# Side chains at the interface between a minibinder and TSR2

A glutamate on an exposed strand distinguishes this site on the pre-rRNA-processing protein TSR2 homolog from Apocrita. The starting minibinder, 85 residues long, engages both its backbone and its charged side chain.

Target sequence: MANTKDFFHGVAQRILSNWTALKIAVEHGFGERDYAVELPSYMTETFYTNDNPTTDDIAGVLEEYMDNYFNTELDDNSSTQVAEHMCKFYRYCLEGNETIAIAEKEKLPALQTWILSRDELRQMGVREPIIIVNESDDDSESDEADEDVGNKMEDDDWVEVKPRRKK

Starting binder sequence: NPRVIRRRRRIFGFNLTPNYNLFIIVTIIYYDDGSIEITIIPEIVRKPGVDEDAEVDEEEVALARRRARRTIRAFLPEFFRRLRQ

A model of the two together, with the target as the first chain:
């Protein structure tokens, strides 16, 4: 492996594409998709420009990124789990354990393409998604309607709460 | 009409079954008249790395939904209790 930084970037893409909290933040529009697309490179630079980052350091970087660019605080313990995986692969890169690193990469959940740039999608032959503007507005309006519908939950357990307090 | 001055978002995660997690997505909107608006969206999400081609186990899905309902019932009072503090 002549360039471990490129290998690590590919691992970071794969790991982050399976990070559910990040996917939720993008899907719900809490921040721009491009910040998720850029995160693998941001993390790669973080590892390769810092001296011996710990799991806690990397978890903090991930949490700060979610807060800064997605205005989202995580209460699912996932930042530590992602950080542990990234630190593990960084160690493989530092130690030159190419055969082990490749084998361990193949054990990760498969790369999900939602995190790839438009250029990367074109290189794979994937057609660009069609953006549906009017239907998004309808979906937002329906979410505020009297239906109180959660596609993933029973209606009697789904609650939208709007407490207002006047001074 | 009051203006939005701040939004806060939190994602809570709960294990439901071997293949499913619950996420509870909370958005708190602060208005300049001192009022707040809270949106709470629960989602059951299949865990990463599960064989995506495998048949959906309908019995597990039903269990995940029942466990999600219980989890949300416990979550809501506690969330609002902590919010008032």
């Amino acid at each position: 492996m002549a360039n471990t930084k490129d290998f690590f970037h590919g691992v970071a893409q794969r790991i982050l594409s399976n990070w559910t909290a990040l996917k939720i933040a993008v899907e719900h529009g809490f921040g721009e998709r491009d910040y998720a697309v850029e995160l693998p490179s941001y993390m790669t630079e973080t590892f390769y420009t810092n001296d011996n980052p710990t799991t806690d350091d990397i978890a903090g970087v991930l949490e700060e990124y979610m807060d800064n660019y997605f205005n989202t605080e995580l209460d699912d313990n996932s930042s530590t789990q992602v950080a542990e995986h990234m630190c593990k692969f960084y160690r493989y890169c530092l130690e030159g354990n190419e055969t082990i690193a490749i084998a361990e990469k193949e054990k990760l959940p498969a790369l999900q393409t939602w995190i790839l740039s438009r250029d990367e999608l074109r290189q794979m032959g994937v057609r660009e998604p069609i953006i549906i503007v009017n239907e998004s507005d309808d979906d937002s309006e329906s979410d505020e309607a009297d239906e109180d519908v959660g596609n993933k939950m029973e209606d009697d357990d789904w609650v939208e709460v709007k407490p207002r307090r006047k001074k | 009409n009051p203006r939005v001055i701040r939004r806060r978002r939190r994602i809570f995660g709960f294990n439901l079954t071997p293949n499913y997690n619950l996420f509870i997505i909370v958005t708190i909107i602060y208005y300049d008249d001192g009022s707040i608006e809270i949106t709470i969206i629960p989602e059951i999400v299949r865990k990463p790395g599960v064989d995506e081609d495998a048949e959906v186990d309908e019995e597990e899905v039903a269990l995940a939904r029942r466990r999600a309902r219980r989890t949300i019932r416990a979550f809501l009072p506690e969330f609002f209790r902590r919010l008032r503090q």

The binder's first strand pairs with the target strand carrying this glutamate, Glu73, while its second strand lies against the target's Thr20, Ile24, His28 and Phe30. All structures and binding outcomes here are computer predictions, not measurements. Each design makes one or two swaps in the parent, the best binder so far. Swapped residues always belong to the binder.

## The paired strand and its surroundings

The first design puts lysine in place of Ile40, which grazes target Val159, and phenylalanine in place of Pro48, a loop residue resting on target Asn18. Carrying both, the binder is predicted to bind far worse than the parent. Lys40 finds no lasting partner, and although Phe48 still meets Asn18, the binder shifts and its Arg8 loses a salt bridge to target Glu73. Either swap could be responsible.

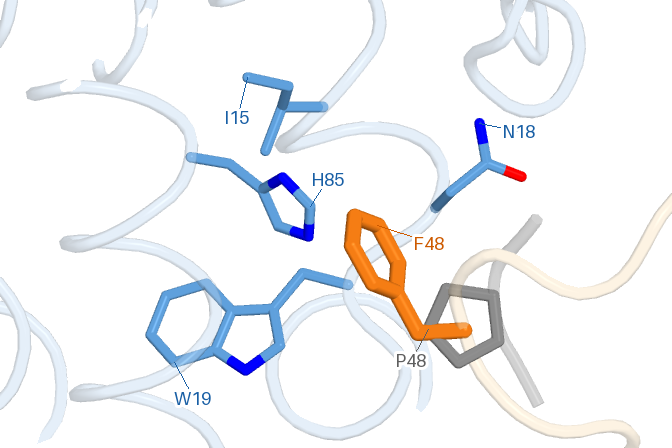
Phenylalanine (orange) in place of Pro48 (gray) near target Ile15, Asn18, Trp19 and His85 (blue), with the parent overlaid on the new pose. In every panel, a dashed line is a polar contact in that particular model; the description keeps to bonds found in a majority of the models.

Next come arginine in place of Phe12, which lies against target Asp75, and phenylalanine in place of Ile38, which brushes target Val161 and Lys162. Computed against the parent, the outcome is negative for binding. Arg12 gains a salt bridge to Asp75 as binder Arg10 loses its own, so the added charge may merely relocate an interaction. Phe38 makes no stable contact.

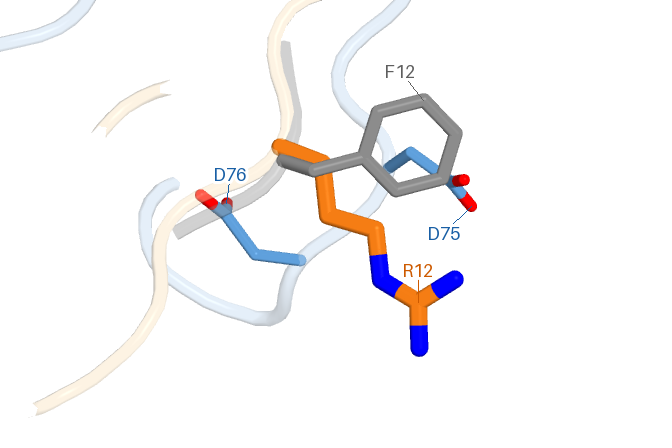
Arginine in place of Phe12, beside target Asp75 and Asp76.

Another design has tyrosine in place of both Phe12, on target Asp75, and the second strand's Phe23, on target Thr20, Ile24 and Asp76. Within the binder, this change increases predicted affinity, and the design becomes the parent. Both rings keep their partners, binder Gly13 gains a backbone hydrogen bond to Asp75, and binder Arg10 trades its Asp75 salt bridge for packing. Hydroxylated rings plausibly suit this partly polar surface, though neither swap can be credited alone.

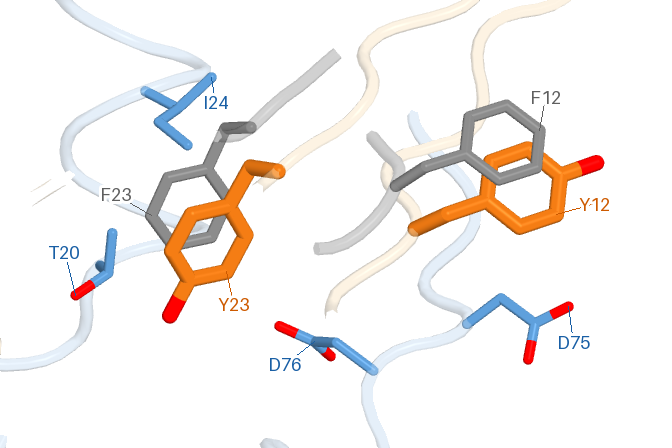
Tyrosines in place of Phe12 and Phe23, with target Thr20, Ile24, Asp75 and Asp76.

Serine in place of Arg7, whose backbone bonds to target Asn71, accompanies lysine in place of Arg10, which touches target Asp75 and pairs with target Glu73. With these swaps, the binder is expected to bind much like the parent, which is retained. Ser7 adds a hydrogen bond to Asn71 and Lys10 bridges both acids, but binder Pro48 leaves target Asn18 and Pro109, perhaps cancelling the gains.

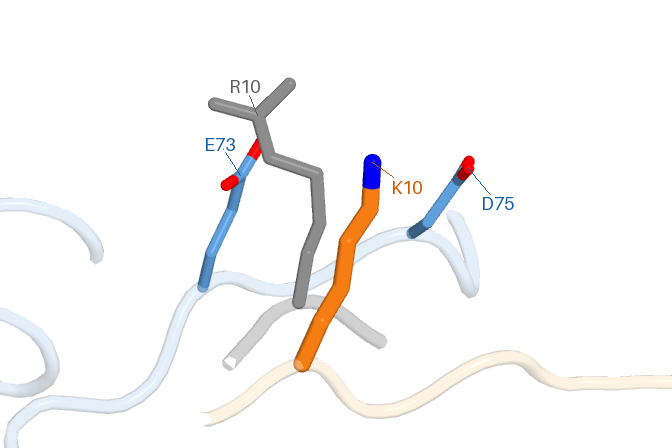
Lysine in place of Arg10, beside target Glu73 and Asp75.

The next design sets lysine in place of Gly13, backbone-bonded to target Asp75, and leucine in place of Ile25, which contacts target Ile24, His28 and Phe30. The computed effect on binding, relative to the parent, is strongly negative. Leu25 keeps those neighbours, while Lys13 leans on target Asp76 and loses the backbone bond. The strand pairing may need glycine here, although leucine's different branching could also matter.

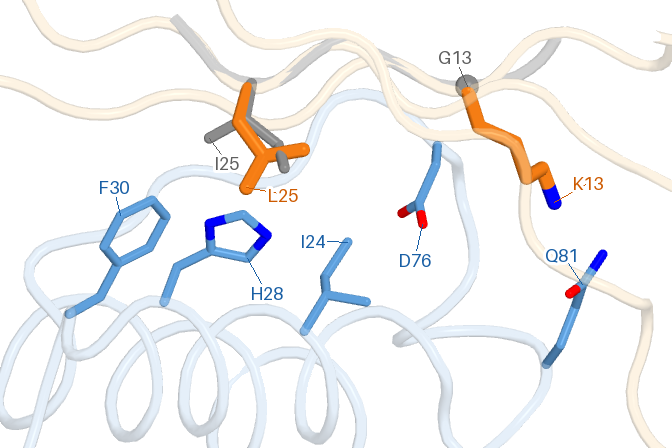
Lysine in place of Gly13 and leucine in place of Ile25 near target Ile24, His28, Phe30 and Asp76, with the parent overlaid on the new pose.

## The binder's loop and the strand's flanks

Tyrosine in place of Arg10, the neighbour of target Glu73 and Asp75, is combined with serine in place of Pro48, which sits against target Asn18 and Pro109. These changes sharply decrease the binder's modelled affinity. Tyr10 touches Glu73 without a salt bridge, and Ser48 exchanges packing for a hydrogen bond to the Asn18 backbone. Lost charge and a looser loop are both plausible causes.

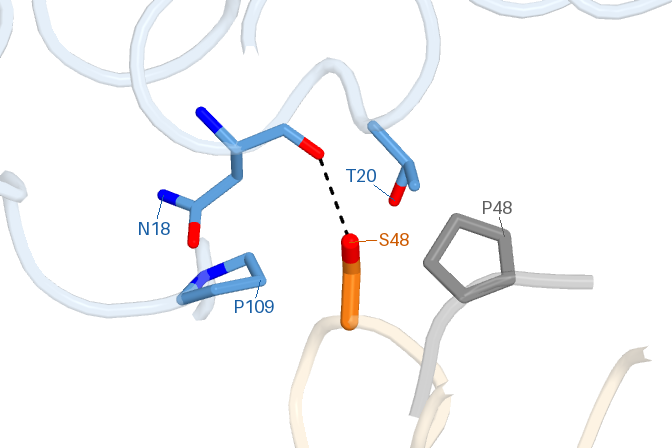
Serine in place of Pro48, near target Asn18, Thr20 and Pro109.

Valine in place of Pro48, on the same target pair, comes with serine in place of Glu52, which skims target Gln112. Carrying them, the binder is predicted to bind far worse than the parent. Ser52 has no regular partner, while Val48 keeps proline's contacts and also engages Trp158 and Val159 in the target's tail. Binder Gly13 abandons target Asp75 for target Met153, suggesting that the tail competes with the original pairing.

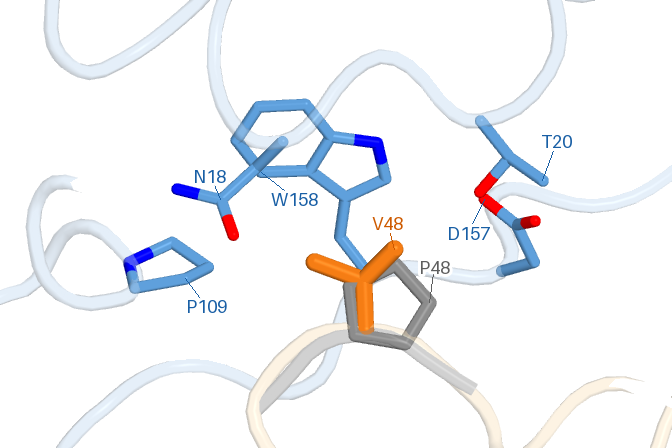
Valine in place of Pro48 near target Asn18, Pro109 and Trp158, with the parent overlaid on the new pose.

Aspartate in place of Asn15, on the first strand, and alanine in place of Val50, in the loop, alter residues without persistent target contacts. Computed against the parent, the outcome is flat for binding, and neither swap is kept. The new residues also stay unengaged, which probably explains the indifference.

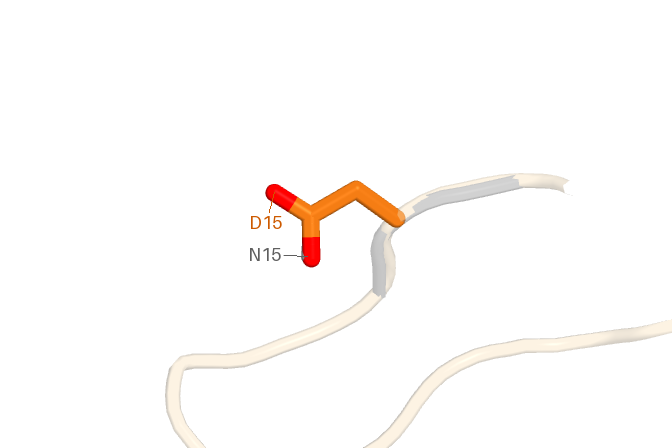
Aspartate in place of Asn15, with the parent overlaid on the new pose.

## The acidic strand and the neighbouring helix

One design places asparagine at both Arg8 and Arg10, each salt-bridged to target Glu73. Within the binder, this change greatly decreases predicted affinity. Asn8 only grazes target Asn71, Asn10 hydrogen-bonds to target Glu73 and Asp75, and binder Gly13 loses its backbone bond. Neutral amides seem a poor substitute for positive charge opposite these acids.

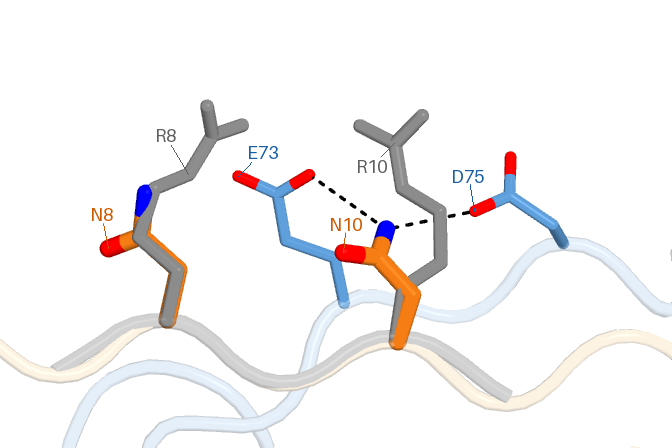
Asparagines in place of Arg8 and Arg10 near target Glu73 and Asp75, with the parent overlaid on the new pose.

Leucine in place of Ile11, nestled among target Ala21, Ile24, Thr72 and Leu74, joins glutamine in place of Tyr23, which covers target Thr20, Ile24 and Asp76. So altered, the binder is expected to bind far worse than the parent. It cannot be placed reliably on the target, so contacts cannot apportion the loss.

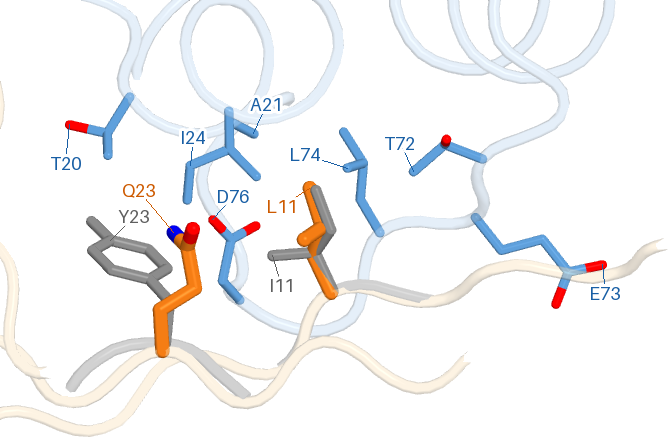
Leucine in place of Ile11 and glutamine in place of Tyr23, overlaid on the parent's pose near target Thr20, Ala21, Ile24 and Leu74.

Asparagine in place of Tyr23 alone changes the residue over target Thr20, Ile24 and Asp76. The computed outcome against the parent is strongly negative for binding. Again no dependable pose emerges, but this loss belongs to a single position. A small amide probably cannot cover the helix as an aromatic ring does, and glutamine may share the shortcoming.

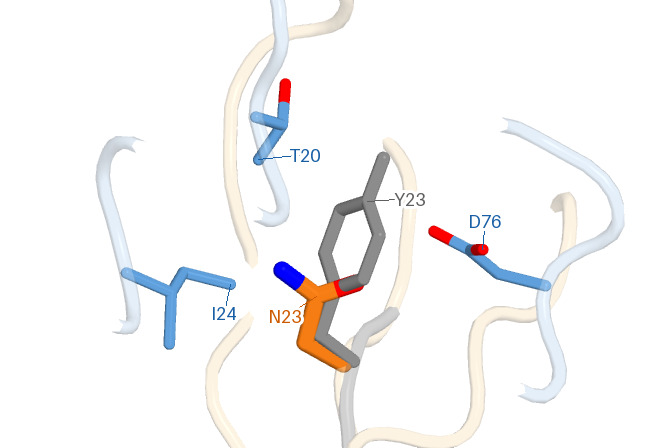
Asparagine in place of Tyr23, overlaid on the parent's pose near target Thr20, Ile24 and Asp76.

The following design has asparagine in place of both Arg8, paired with target Glu73, and Tyr12, lying on target Asp75. Together they markedly decrease the binder's modelled affinity. Asn8 holds no contact, Asn12 scarcely reaches Asp75, and binder Arg9 slips off target Thr72. The shorter side chains appear to leave the paired strands poorly supported.

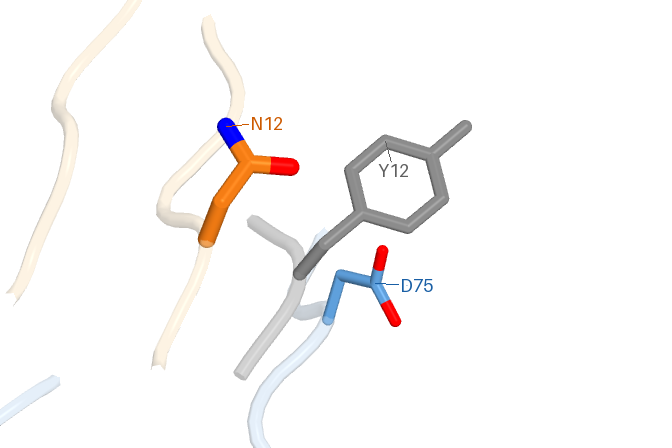
Asparagine in place of Tyr12, beside target Asp75.

## Contacts around the rim

Lysine in place of Pro48 is a lone swap at the contact with target Asn18 and Pro109. Carrying it, the binder is predicted to bind far worse than the parent. Lys48 touches both residues, but the binder adopts a different pose. Since the partners survive, proline's compact, rigid ring may be what matters, consistent with the earlier replacements here.

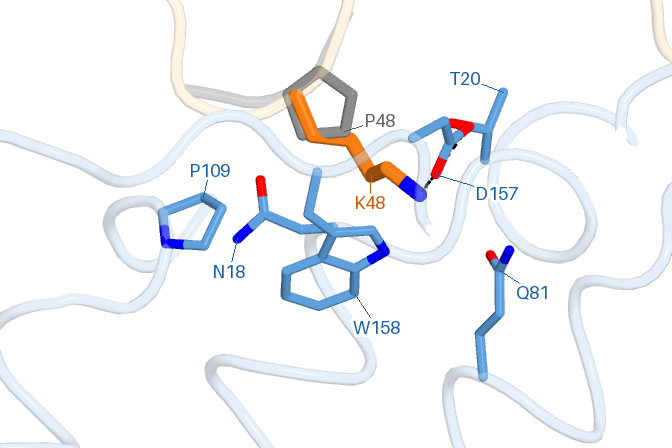
Lysine in place of Pro48 near target Asn18, Pro109 and Trp158, with the parent overlaid on the new pose.

Serine in place of the third strand's Glu43, hydrogen-bonded to target His28, accompanies isoleucine in place of Pro48, on target Asn18 and Pro109. Computed against the parent, the pair is strongly negative for binding. The resulting pose is too uncertain to read. Losing proline might suffice, leaving the cost of serine unknown.

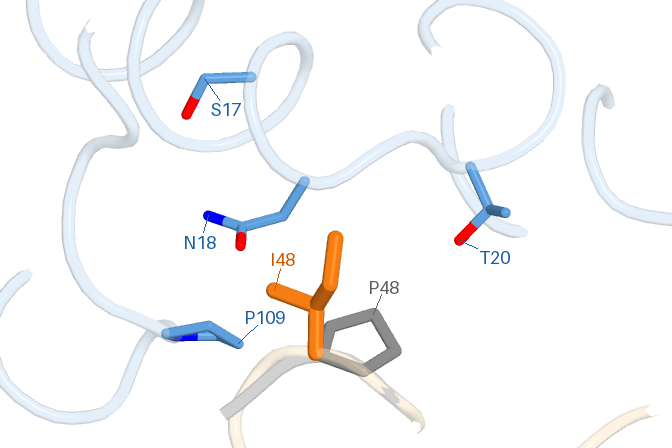
Isoleucine in place of Pro48, overlaid on the parent's pose near target Ser17, Asn18, Thr20 and Pro109.

Tyrosine in place of Arg8, the partner of target Glu73, is tried with asparagine in place of Tyr12, on target Asp75. Within the binder, these swaps greatly decrease expected affinity. Tyr8 rests on Glu73 without pairing charges, and Asn12 hardly meets Asp75. Binder Arg10 regains its Asp75 salt bridge, apparently too little compensation, while binder Glu43 approaches the like-charged target Glu27.

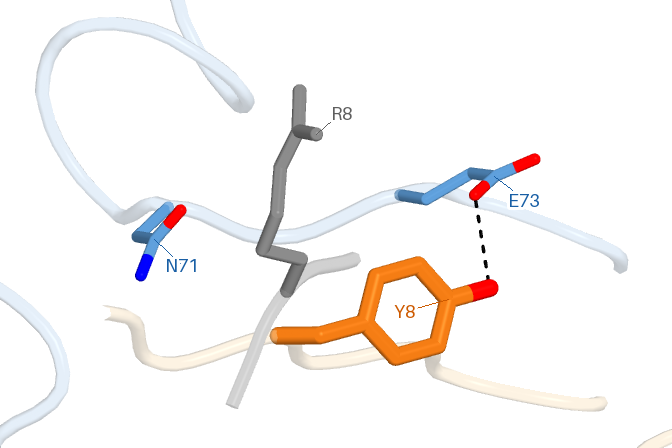
Tyrosine in place of Arg8, beside target Asn71 and Glu73.

Phenylalanine in place of Arg8 and aspartate in place of Glu43 alter the links to target Glu73 and His28, respectively. With both, the binder is predicted to bind far worse than the parent. It sits differently, and neither new residue holds a contact. Phenylalanine lacks the charge and aspartate may lack the reach, but their effects cannot be separated.

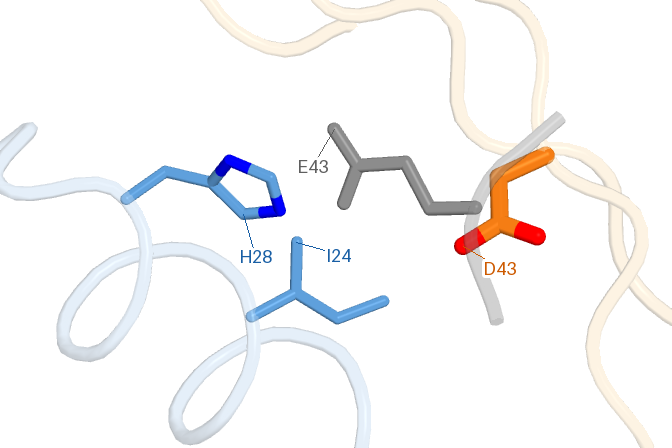
Aspartate in place of Glu43, near target Ile24 and His28.

## The strand's hydrophobic face

Tyrosine in place of Arg9 changes a residue that lies against target Phe30 and Thr72 and pairs with the backbone of target Glu73. Computed against the parent, the outcome is positive for binding, and this design becomes the parent. Tyr9 keeps those contacts and adds packing and a backbone bond with target Asn71. Binder Arg8 also engages Asn71 and moves its salt bridge from Glu73 to target Asp67. A ring probably suits the surface beside Phe30 better than a flexible, charged chain.

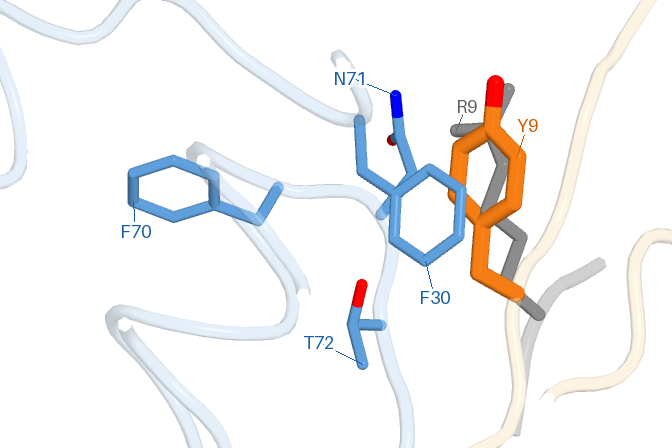
Tyrosine in place of Arg9, with target Phe30, Phe70, Asn71 and Thr72.

Leucine in place of Ile11 now appears alone, in the pocket formed by target Ala21, Ile24, Thr72 and Leu74. The change leaves the binder's predicted affinity essentially unaltered and is not kept. Leu11 preserves both packing and backbone bonds, so the pocket seems to accept either isomer. This points to glutamine at binder position 23 as the likelier liability in the earlier pair, although the parent differs.

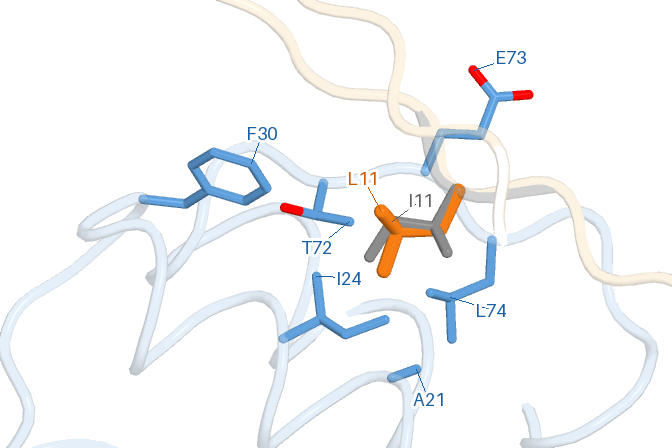
Leucine in place of Ile11 among target Ala21, Ile24, Thr72 and Leu74, with the parent overlaid on the new pose.

## What the target asks of a binder

The best design carries tyrosine in place of Arg9, Phe12 and Phe23, and is predicted to bind far better than the starting binder.

Final binder sequence: NPRVIRRRYRIYGFNLTPNYNLYIIVTIIYYDDGSIEITIIPEIVRKPGVDEDAEVDEEEVALARRRARRTIRAFLPEFFRRLRQ

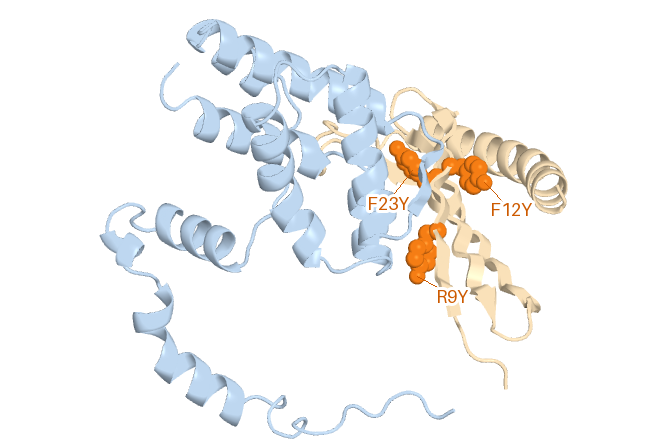
The final complex, with the target pale blue, the binder pale orange and side chains that differ from the start as orange spheres.

The predictions favor a binder strand whose backbone pairs with target Asn71, Glu73 and Asp75 through binder positions 9, 11 and 13. Along it, they favor tyrosine at 9 beside target Phe30, isoleucine or leucine at 11 in the hydrophobic pocket, and, on the evidence of paired swaps, an aromatic ring at 12, glycine at 13 and positive charges at 8 and 10 facing the target's acids. Beyond the strand, they favor an aromatic residue at binder position 23 over target Thr20 and Ile24, and proline at 48 against target Asn18 and Pro109. Binder Ile25 and Glu43 complete the interface around target His28, though neither is tested alone.

The swaps to avoid, by these predictions, are those that replace the loop proline, shrink the interface rings to amides or strip the positive charge from positions 8 and 10. An added salt bridge or hydrogen bond does not by itself improve modelled binding when existing contacts give way.